# Tuning an antibody Fv against a TonB C-terminal domain protein

The target was a TonB C-terminal domain-containing protein from unclassified Candidatus Rokubacteria, possibly just one domain of it: MAGTRHTALAAPTPAPAESGAAYGGYLAEVRRRIQEALRYPQAARRRGLSGTVQIEILIEPDGAIGGVTLATSSSHRLLDEAALDTVRRLAPTPFPADLIRRPLRVKLPVVFELR

The starting binder was an antibody Fv: VH: EVQLQESGPSLVKPSQTLSLTCSVTGDSITSEYWSWIRKFPGNKLEYMGYINLGGNTVYHPSLKSRISITRDTSKNQHYLQLSSVTTEDTATYYCANRQGEYWGEGTLVTVSA VL: DIVLTQSPATLSVTPGDSVSLSCRASQSIDGALHWYQQKSHESPRLLIKYATESLSGIPSRFSGSGSGTDFTLSINSVETEDFGMYFCQQKLESISTFGGGTKLEIK

Structure prediction before any mutation:
Amino acid sequence: MAGTRHTALAAPTPAPAESGAAYGGYLAEVRRRIQEALRYPQAARRRGLSGTVQIEILIEPDGAIGGVTLATSSSHRLLDEAALDTVRRLAPTPFPADLIRRPLRVKLPVVFELR
Amino acid sequence: EVQLQESGPSLVKPSQTLSLTCSVTGDSITSEYWSWIRKFPGNKLEYMGYINLGGNTVYHPSLKSRISITRDTSKNQHYLQLSSVTTEDTATYYCANRQGEYWGEGTLVTVSA
Amino acid sequence: DIVLTQSPATLSVTPGDSVSLSCRASQSIDGALHWYQQKSHESPRLLIKYATESLSGIPSRFSGSGSGTDFTLSINSVETEDFGMYFCQQKLESISTFGGGTKLEIK
Repeated sequence: MAGTRHTALAAPTPAPAESGAAYGGYLAEVRRRIQEALRYPQAARRRGLSGTVQIEILIEPDGAIGGVTLATSSSHRLLDEAALDTVRRLAPTPFPADLIRRPLRVKLPVVFELR
Repeated sequence: EVQLQESGPSLVKPSQTLSLTCSVTGDSITSEYWSWIRKFPGNKLEYMGYINLGGNTVYHPSLKSRISITRDTSKNQHYLQLSSVTTEDTATYYCANRQGEYWGEGTLVTVSA
Repeated sequence: DIVLTQSPATLSVTPGDSVSLSCRASQSIDGALHWYQQKSHESPRLLIKYATESLSGIPSRFSGSGSGTDFTLSINSVETEDFGMYFCQQKLESISTFGGGTKLEIK
């Protein structure tokens, strides 16, 4: 049961603290930062490797990545390791003021596309 | 089972650099944030800083000019260096993972002429 | 800086008593608070994560409650092995802070 514990009456309208839906915008920003920081391994690019790595991350209340594990391989170790390394180096993404700061465990895709 | 052990000199002279090693067994140091915490006489705990999964560091602002936390992944060790020490740096020093689940035994470091 | 104030500083009890230890934050930390026990000559031991989260291997007599600025560690029926220091730690900031501790001692 993930409810809001604050100002439900007469308060400014924060995003509701219900389940994971309230964190959609925050998690989209985390995904955006991961994709921006992602570097395509040169060896993988030369071999034409592409795919999606599913990772599971723990986000701590300060916005730091507290842990990352491989949930589903892209079938390419080079891509899997690049995704994990990118997330391991990610700077904290602070929670916006209207969200309760709490640990989040989520799965996210990391996409490698040849362009 | 994860185990942590601090090592280094127990006595350091003022103005010198305090250097400690945390040896980790039972897990890879790249899977955790690793922290240094110290306990002063009088039971006051101070969180000194951490090294994250990717090797980036964050330090307590009051220590930022004097502290360095580093790691050697091949030895599965992380390190604390604190420069320009004074007697006020006398404390028991602990390494721990950032979640606080695993702590070393702690090592008393005395700063004295 | 987020300041954590623990009270009481010392709590004298007889084994079998139930007790509550207080930690108050100078500003809201939502639920980002850990509780630790530290016995003489030992390292801190994590008892409770994120204000209320139970941990494997920690006796069920330990429980945490609270959110925002007021937090409580409850020990139901204190045992002789429970005597020692108890610390709270805020986990909201990258560089966390600890409370000053509560000493639980035998009456």

The site took in an acidic target loop (E60, P61, D62), the stretch from A64 into the G66–V68 strand, helix residues R88 and R89 with neighboring L90, and a loop around R101. Binder residues are marked HC for heavy chain or LC for light chain and numbered sequentially along each; unmarked residues are the target's. Every structure and effect described here came from computer prediction rather than measurement.

## The acidic loop and the strand

Round 1 paired HC R98->P with LC Y50->W. The arginine had formed salt bridges with E60 and D62, and the tyrosine had rested against P61 and P103. The pair was predicted to weaken binding sharply. The tryptophan kept both proline contacts, but HC P98 found no lasting partner and the binder shifted. Losing the salt bridges was a plausible cause, though neither swap was tested alone.

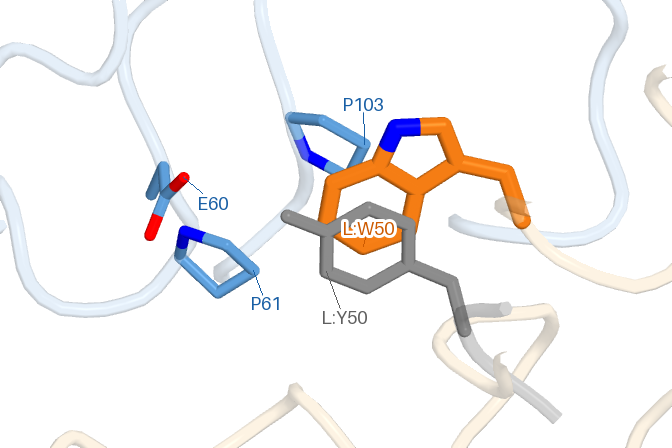
LC Y50->W near E60, P61 and P103, with the old side chain gray, the new one orange and target residues blue. The close-ups each come from a single predicted structure, whose polar contacts are dashed; only those that persist from model to model count as bonds in the text.

In round 2, HC Y33->F came with LC L92->K. HC Y33 had lain along A64, I65 and G66, hydrogen bonding to the I65 backbone, while LC L92 touched P61 and R101. Predicted binding fell steeply. No reliable placement of the binder emerged, so repulsion between the lysine and R101 was only a guess.

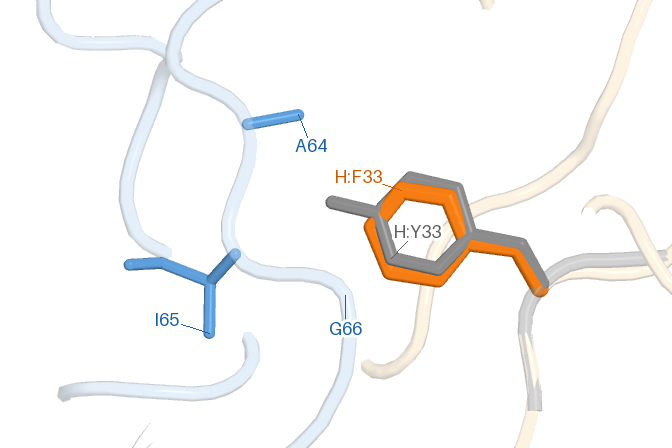
HC Y33->F beside A64, I65 and G66.

Round 3 combined HC Y33->F with HC R98->Y, changing the partners of I65 and of the two acids. Binding was again predicted to be much weaker. In a shifted pose, the phenylalanine kept its packing without the hydrogen bond, while HC Y98 leaned on E60 and hydrogen bonded to D62. Either the missing hydroxyl or the missing charge could have mattered.

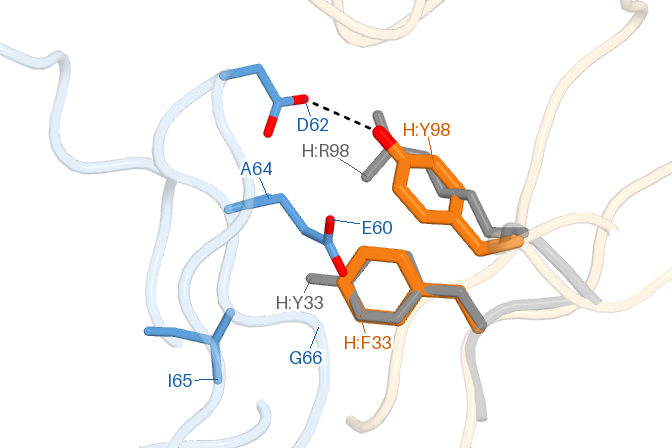
HC Y33->F and HC R98->Y with E60, D62, A64, I65 and G66.

Round 4 tried HC L53->Y, where leucine met G67 and R88, and LC Y50->V, where tyrosine met P61 and P103. The prediction was a large loss of binding, with no trustworthy pose. The ring may have crowded the strand, or valine may have been too short to cover the prolines.

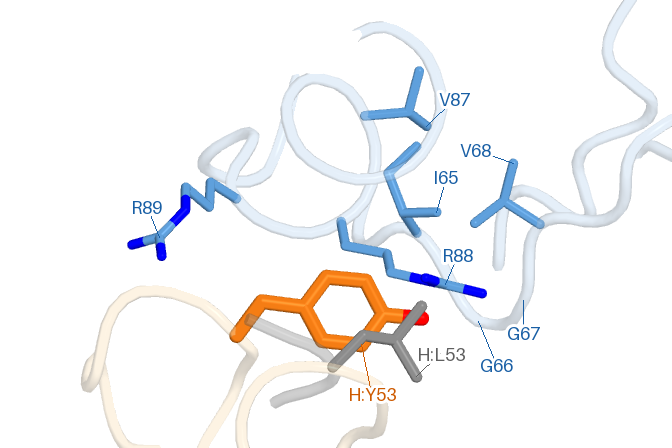
HC L53->Y among I65–V68 and V87–R89.

For round 5, HC R98->H replaced the salt-bridge partner of E60 and D62, and LC L92->M replaced the leucine against P61 and R101. Together they were predicted to weaken binding greatly. The binder's position was too uncertain to assign a cause.

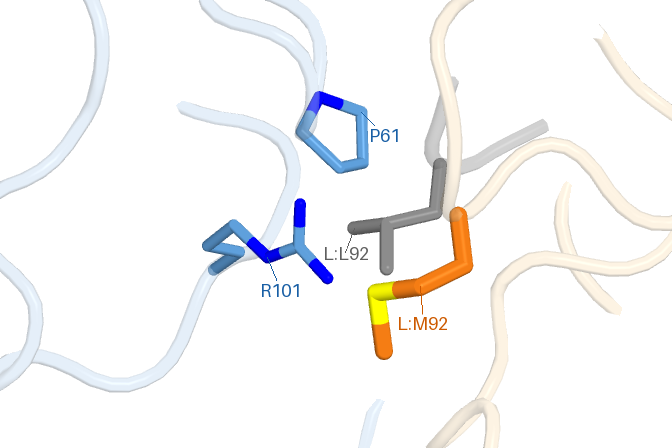
LC L92->M beside P61 and R101.

Round 6 made one swap, HC Y33->D, at the ring covering A64 through G66. Modelled binding dropped a long way. The aspartate only grazed I65, the binder moved, and LC L92 lost P61. A negative charge probably suited this largely nonpolar patch poorly, especially with the acidic loop nearby.

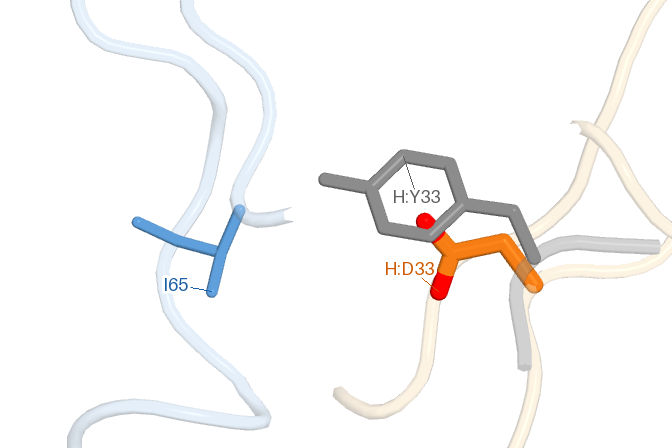
HC Y33->D next to I65.

## The end of the helix

Round 7 introduced HC N52->E and HC G54->E. The asparagine had only brushed R88 and L90, and the glycine had shared a backbone hydrogen bond with R88. Much weaker binding was predicted, and no dependable pose appeared. Acids might seem natural partners for R88 and R89, but a close backbone approach may have left them no room.

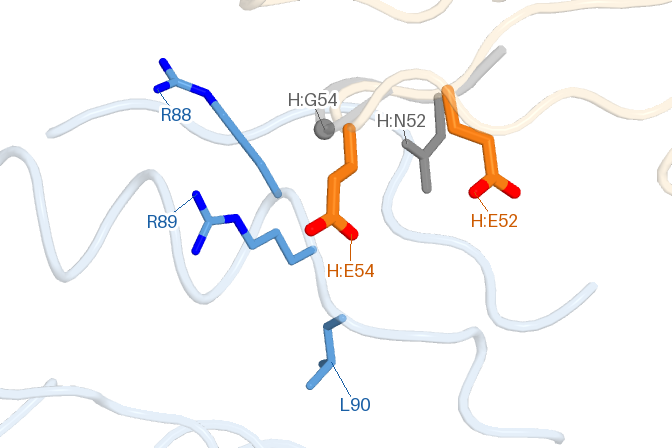
HC N52->E and HC G54->E near R88, R89 and L90.

Round 8 took HC L53->H and HC G54->R, altering the packing on G67 and R88 and the residue bonded to the R88 backbone. This too was predicted to weaken binding severely. The pose was unresolved, although crowding and extra positive charge beside two target arginines were reasonable suspects.

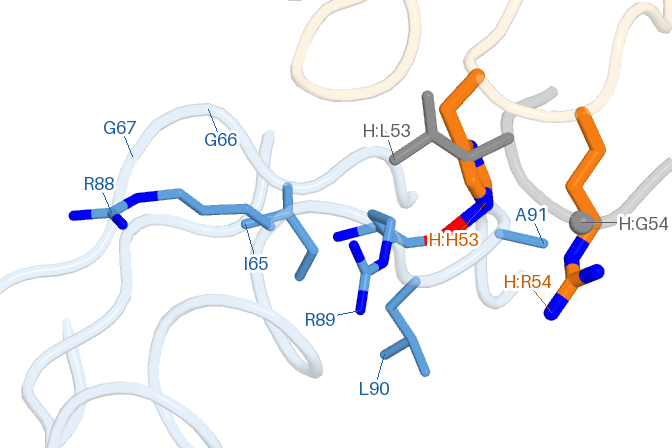
HC L53->H and HC G54->R with I65–G67 and R88–A91.

In round 9, HC N52->R lengthened the side chain that had lightly touched R88 and L90. It was predicted to weaken binding, though less drastically. The arginine just reached A91 and P92, and the shifted binder lost the contacts of HC L53 with G67 and LC L92 with P61. The position seemed to have little use for a long, charged residue.

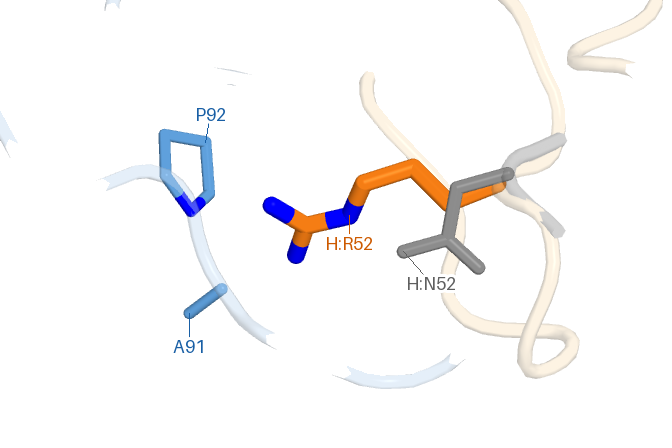
HC N52->R near A91 and P92.

## The R101 loop and the strand

Round 10 tested LC L92->I, at the leucine touching P61 and R101. The swap was predicted to strengthen binding, and it was carried forward. Isoleucine packed on R101 alone, and LC D30 gained packing against that arginine. Branching closer to the backbone may have helped seat R101 between the two.

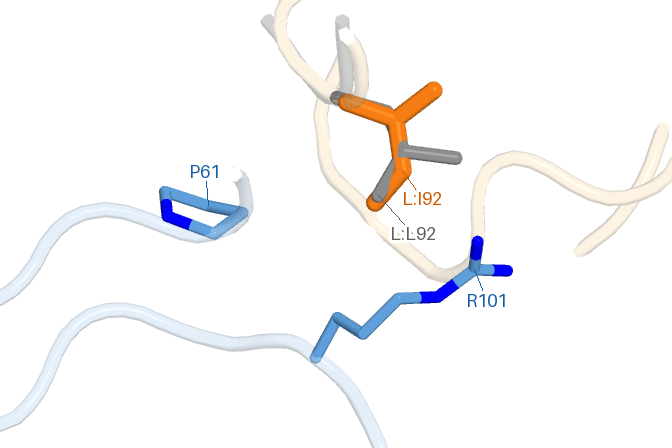
LC L92->I with P61 and R101.

Round 11 added HC L53->M and HC Q99->R. The leucine had contacted G67 and R88, and the glutamine had hydrogen bonded to E60. Predicted binding improved, making this the best design so far. Methionine extended the packing to I65, and arginine hydrogen bonded to the G66 backbone. Both flexible side chains probably reached the strand better, but their shares could not be separated.

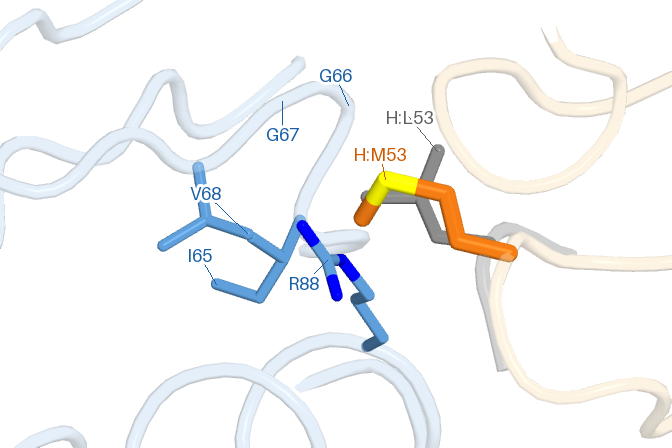
HC L53->M alongside I65–V68 and R88.

Round 12 brought LC D30->N and the reversion LC I92->L. The aspartate had packed on I100 and R101, holding the latter by a salt bridge and a backbone hydrogen bond; the isoleucine also touched R101. A large predicted loss of binding followed. Asparagine kept I100 and the hydrogen bond but not the salt bridge, leucine still met R101, and LC S28 lost its bond to R101. Both swaps may have loosened the grip on that arginine.

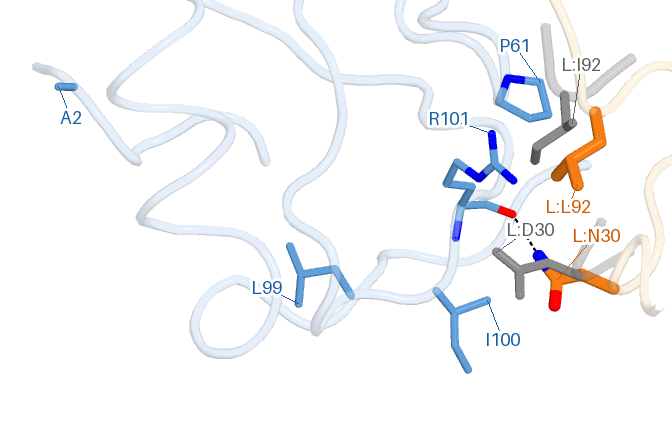
LC D30->N and LC I92->L with A2, P61 and L99–R101.

In round 13, LC I92->M changed the residue against R101, and LC E93->H changed one at the fringe of D62. Binding was predicted to weaken markedly. Each new residue kept its predecessor's contact, yet LC S28 lost its bond to R101 and LC D30 its packing there. Isoleucine's shape may again have mattered, though the histidine could also have contributed.

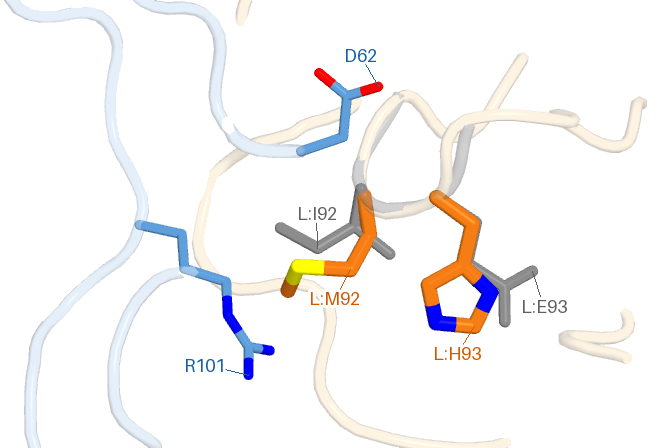
LC I92->M and LC E93->H near D62 and R101.

Round 14 combined HC M53->H, where methionine spanned I65, G67 and R88, with LC I92->L beside R101. The pair was predicted to bind far more weakly than the best design so far. Leucine retained R101, but histidine held only R88, and the HC G54 backbone bond moved from R88 to R89. Lost strand packing probably added to the cost of giving up isoleucine.

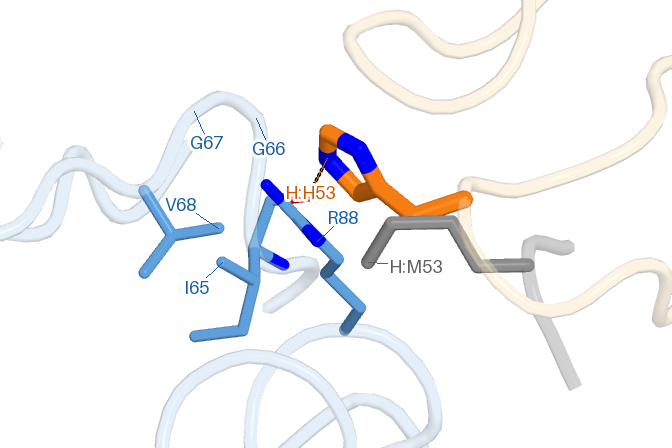
HC M53->H with I65–V68 and R88.

## Around the rim and the acidic loop

Round 15 tried HC Y33->P. The tyrosine by then packed on A64 and I65 and still bonded to the I65 backbone. Stronger binding was predicted, and proline was kept. It touched just G66, so the contacts did not explain the gain. Proline may have stiffened the binder loop without adding a charge as aspartate had. With HC M53 and HC R99 now on the strand, the tyrosine may also have become dispensable.

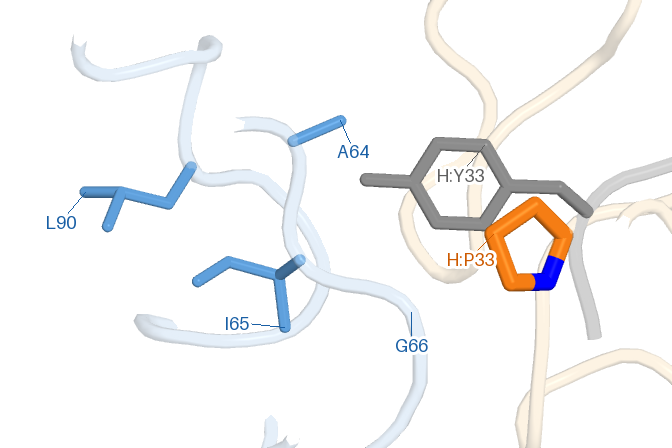
HC Y33->P near A64, I65, G66 and L90.

Round 16 made HC T30->N and LC S28->E, at residues with backbone hydrogen bonds to R88 and R101 respectively. Predicted binding was essentially unchanged, and neither swap was kept. Asparagine preserved its bond, which needed no particular side chain, while glutamate only skimmed R101 and formed no salt bridge.

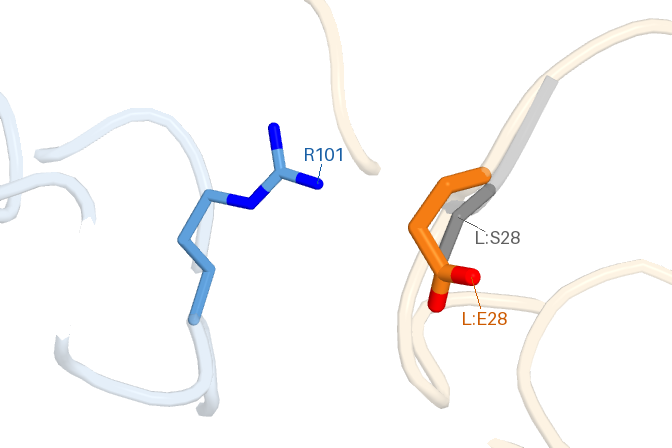
LC S28->E beside R101.

Round 17 paired HC R98->H with LC K91->V. The arginine's remaining salt bridge was to D62, and the lysine lay at the edge of P61 and D62. The swaps were predicted to strengthen binding, and both were retained. Histidine hydrogen bonded to D62, valine stayed peripheral, HC R99 packed on E60, and HC N52 gained bonds to the R89 and L90 backbones. The same histidine had fared badly in round 5, with a different partner swap and before HC R99 was present. That newer arginine may have made other positive charges unnecessary.

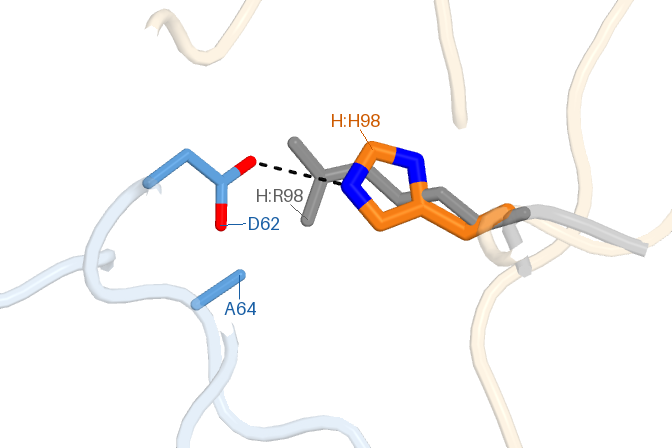
HC R98->H near D62 and A64.

In round 18, HC G54->A added a methyl group to the residue bonded to the R88 backbone. This was predicted to weaken binding heavily. Alanine packed on R89, but the bond to R88 vanished and the binder shifted. HC N52 lost its bonds to R89 and L90, and HC M53 lost G66. As the glutamate and arginine variants had hinted, the turn probably needed glycine's small size or backbone freedom.

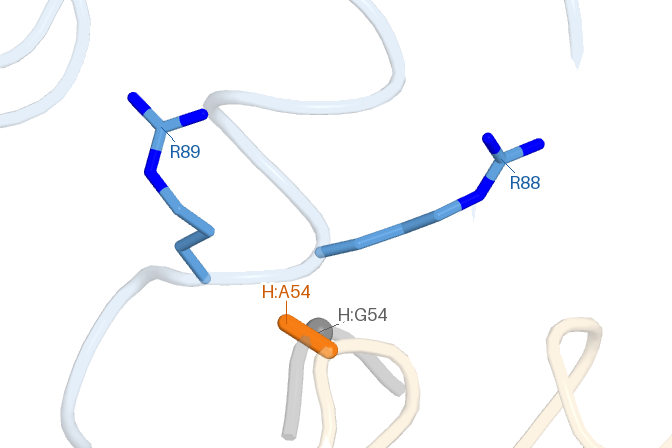
HC G54->A with R88 and R89.

## The interface as a whole

The best design overall came from round 17. It carried HC Y33->P, HC L53->M, HC R98->H, HC Q99->R, LC K91->V and LC L92->I, and was predicted to bind far more strongly than the start, with a confidently modelled interface.

Its sequence was: VH: EVQLQESGPSLVKPSQTLSLTCSVTGDSITSEPWSWIRKFPGNKLEYMGYINMGGNTVYHPSLKSRISITRDTSKNQHYLQLSSVTTEDTATYYCANHRGEYWGEGTLVTVSA VL: DIVLTQSPATLSVTPGDSVSLSCRASQSIDGALHWYQQKSHESPRLLIKYATESLSGIPSRFSGSGSGTDFTLSINSVETEDFGMYFCQQVIESISTFGGGTKLEIK

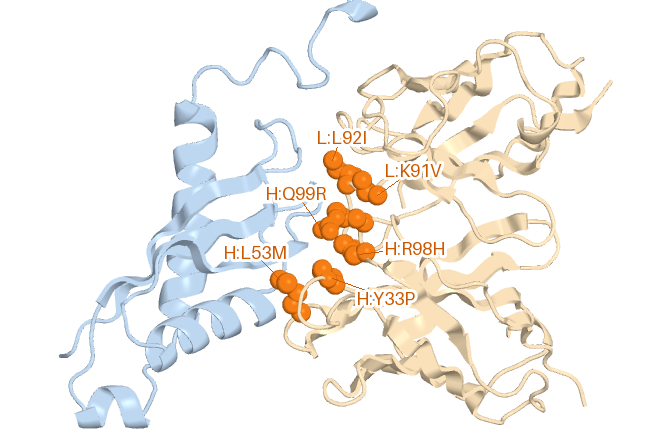
The final complex, with the target pale blue, the binder pale orange and side chains that differ from the start as orange spheres.

At the helix end, the predictions favored a close fit to the target backbone: glycine at HC 54, with HC N52 and HC N56 supplying hydrogen bonds. Along the strand, they favored flexible, nonpolar HC M53 and, in that setting, compact HC P33. At the acidic loop, HC R99 paired with E60 and reached the G66 backbone, HC H98 bonded to D62, and LC Y50 covered P61 and P103 while bonding to E60. R101 was best served by acidic LC D30 and branched LC I92.

The predictions argued against any side chain at HC 54, long charged residues at HC 52 and aspartate at HC 33. On the less direct evidence of paired swaps, they also disfavored rings at HC 53, neutralizing LC D30, and removing the charge at HC 98 without another arginine to meet the acidic loop.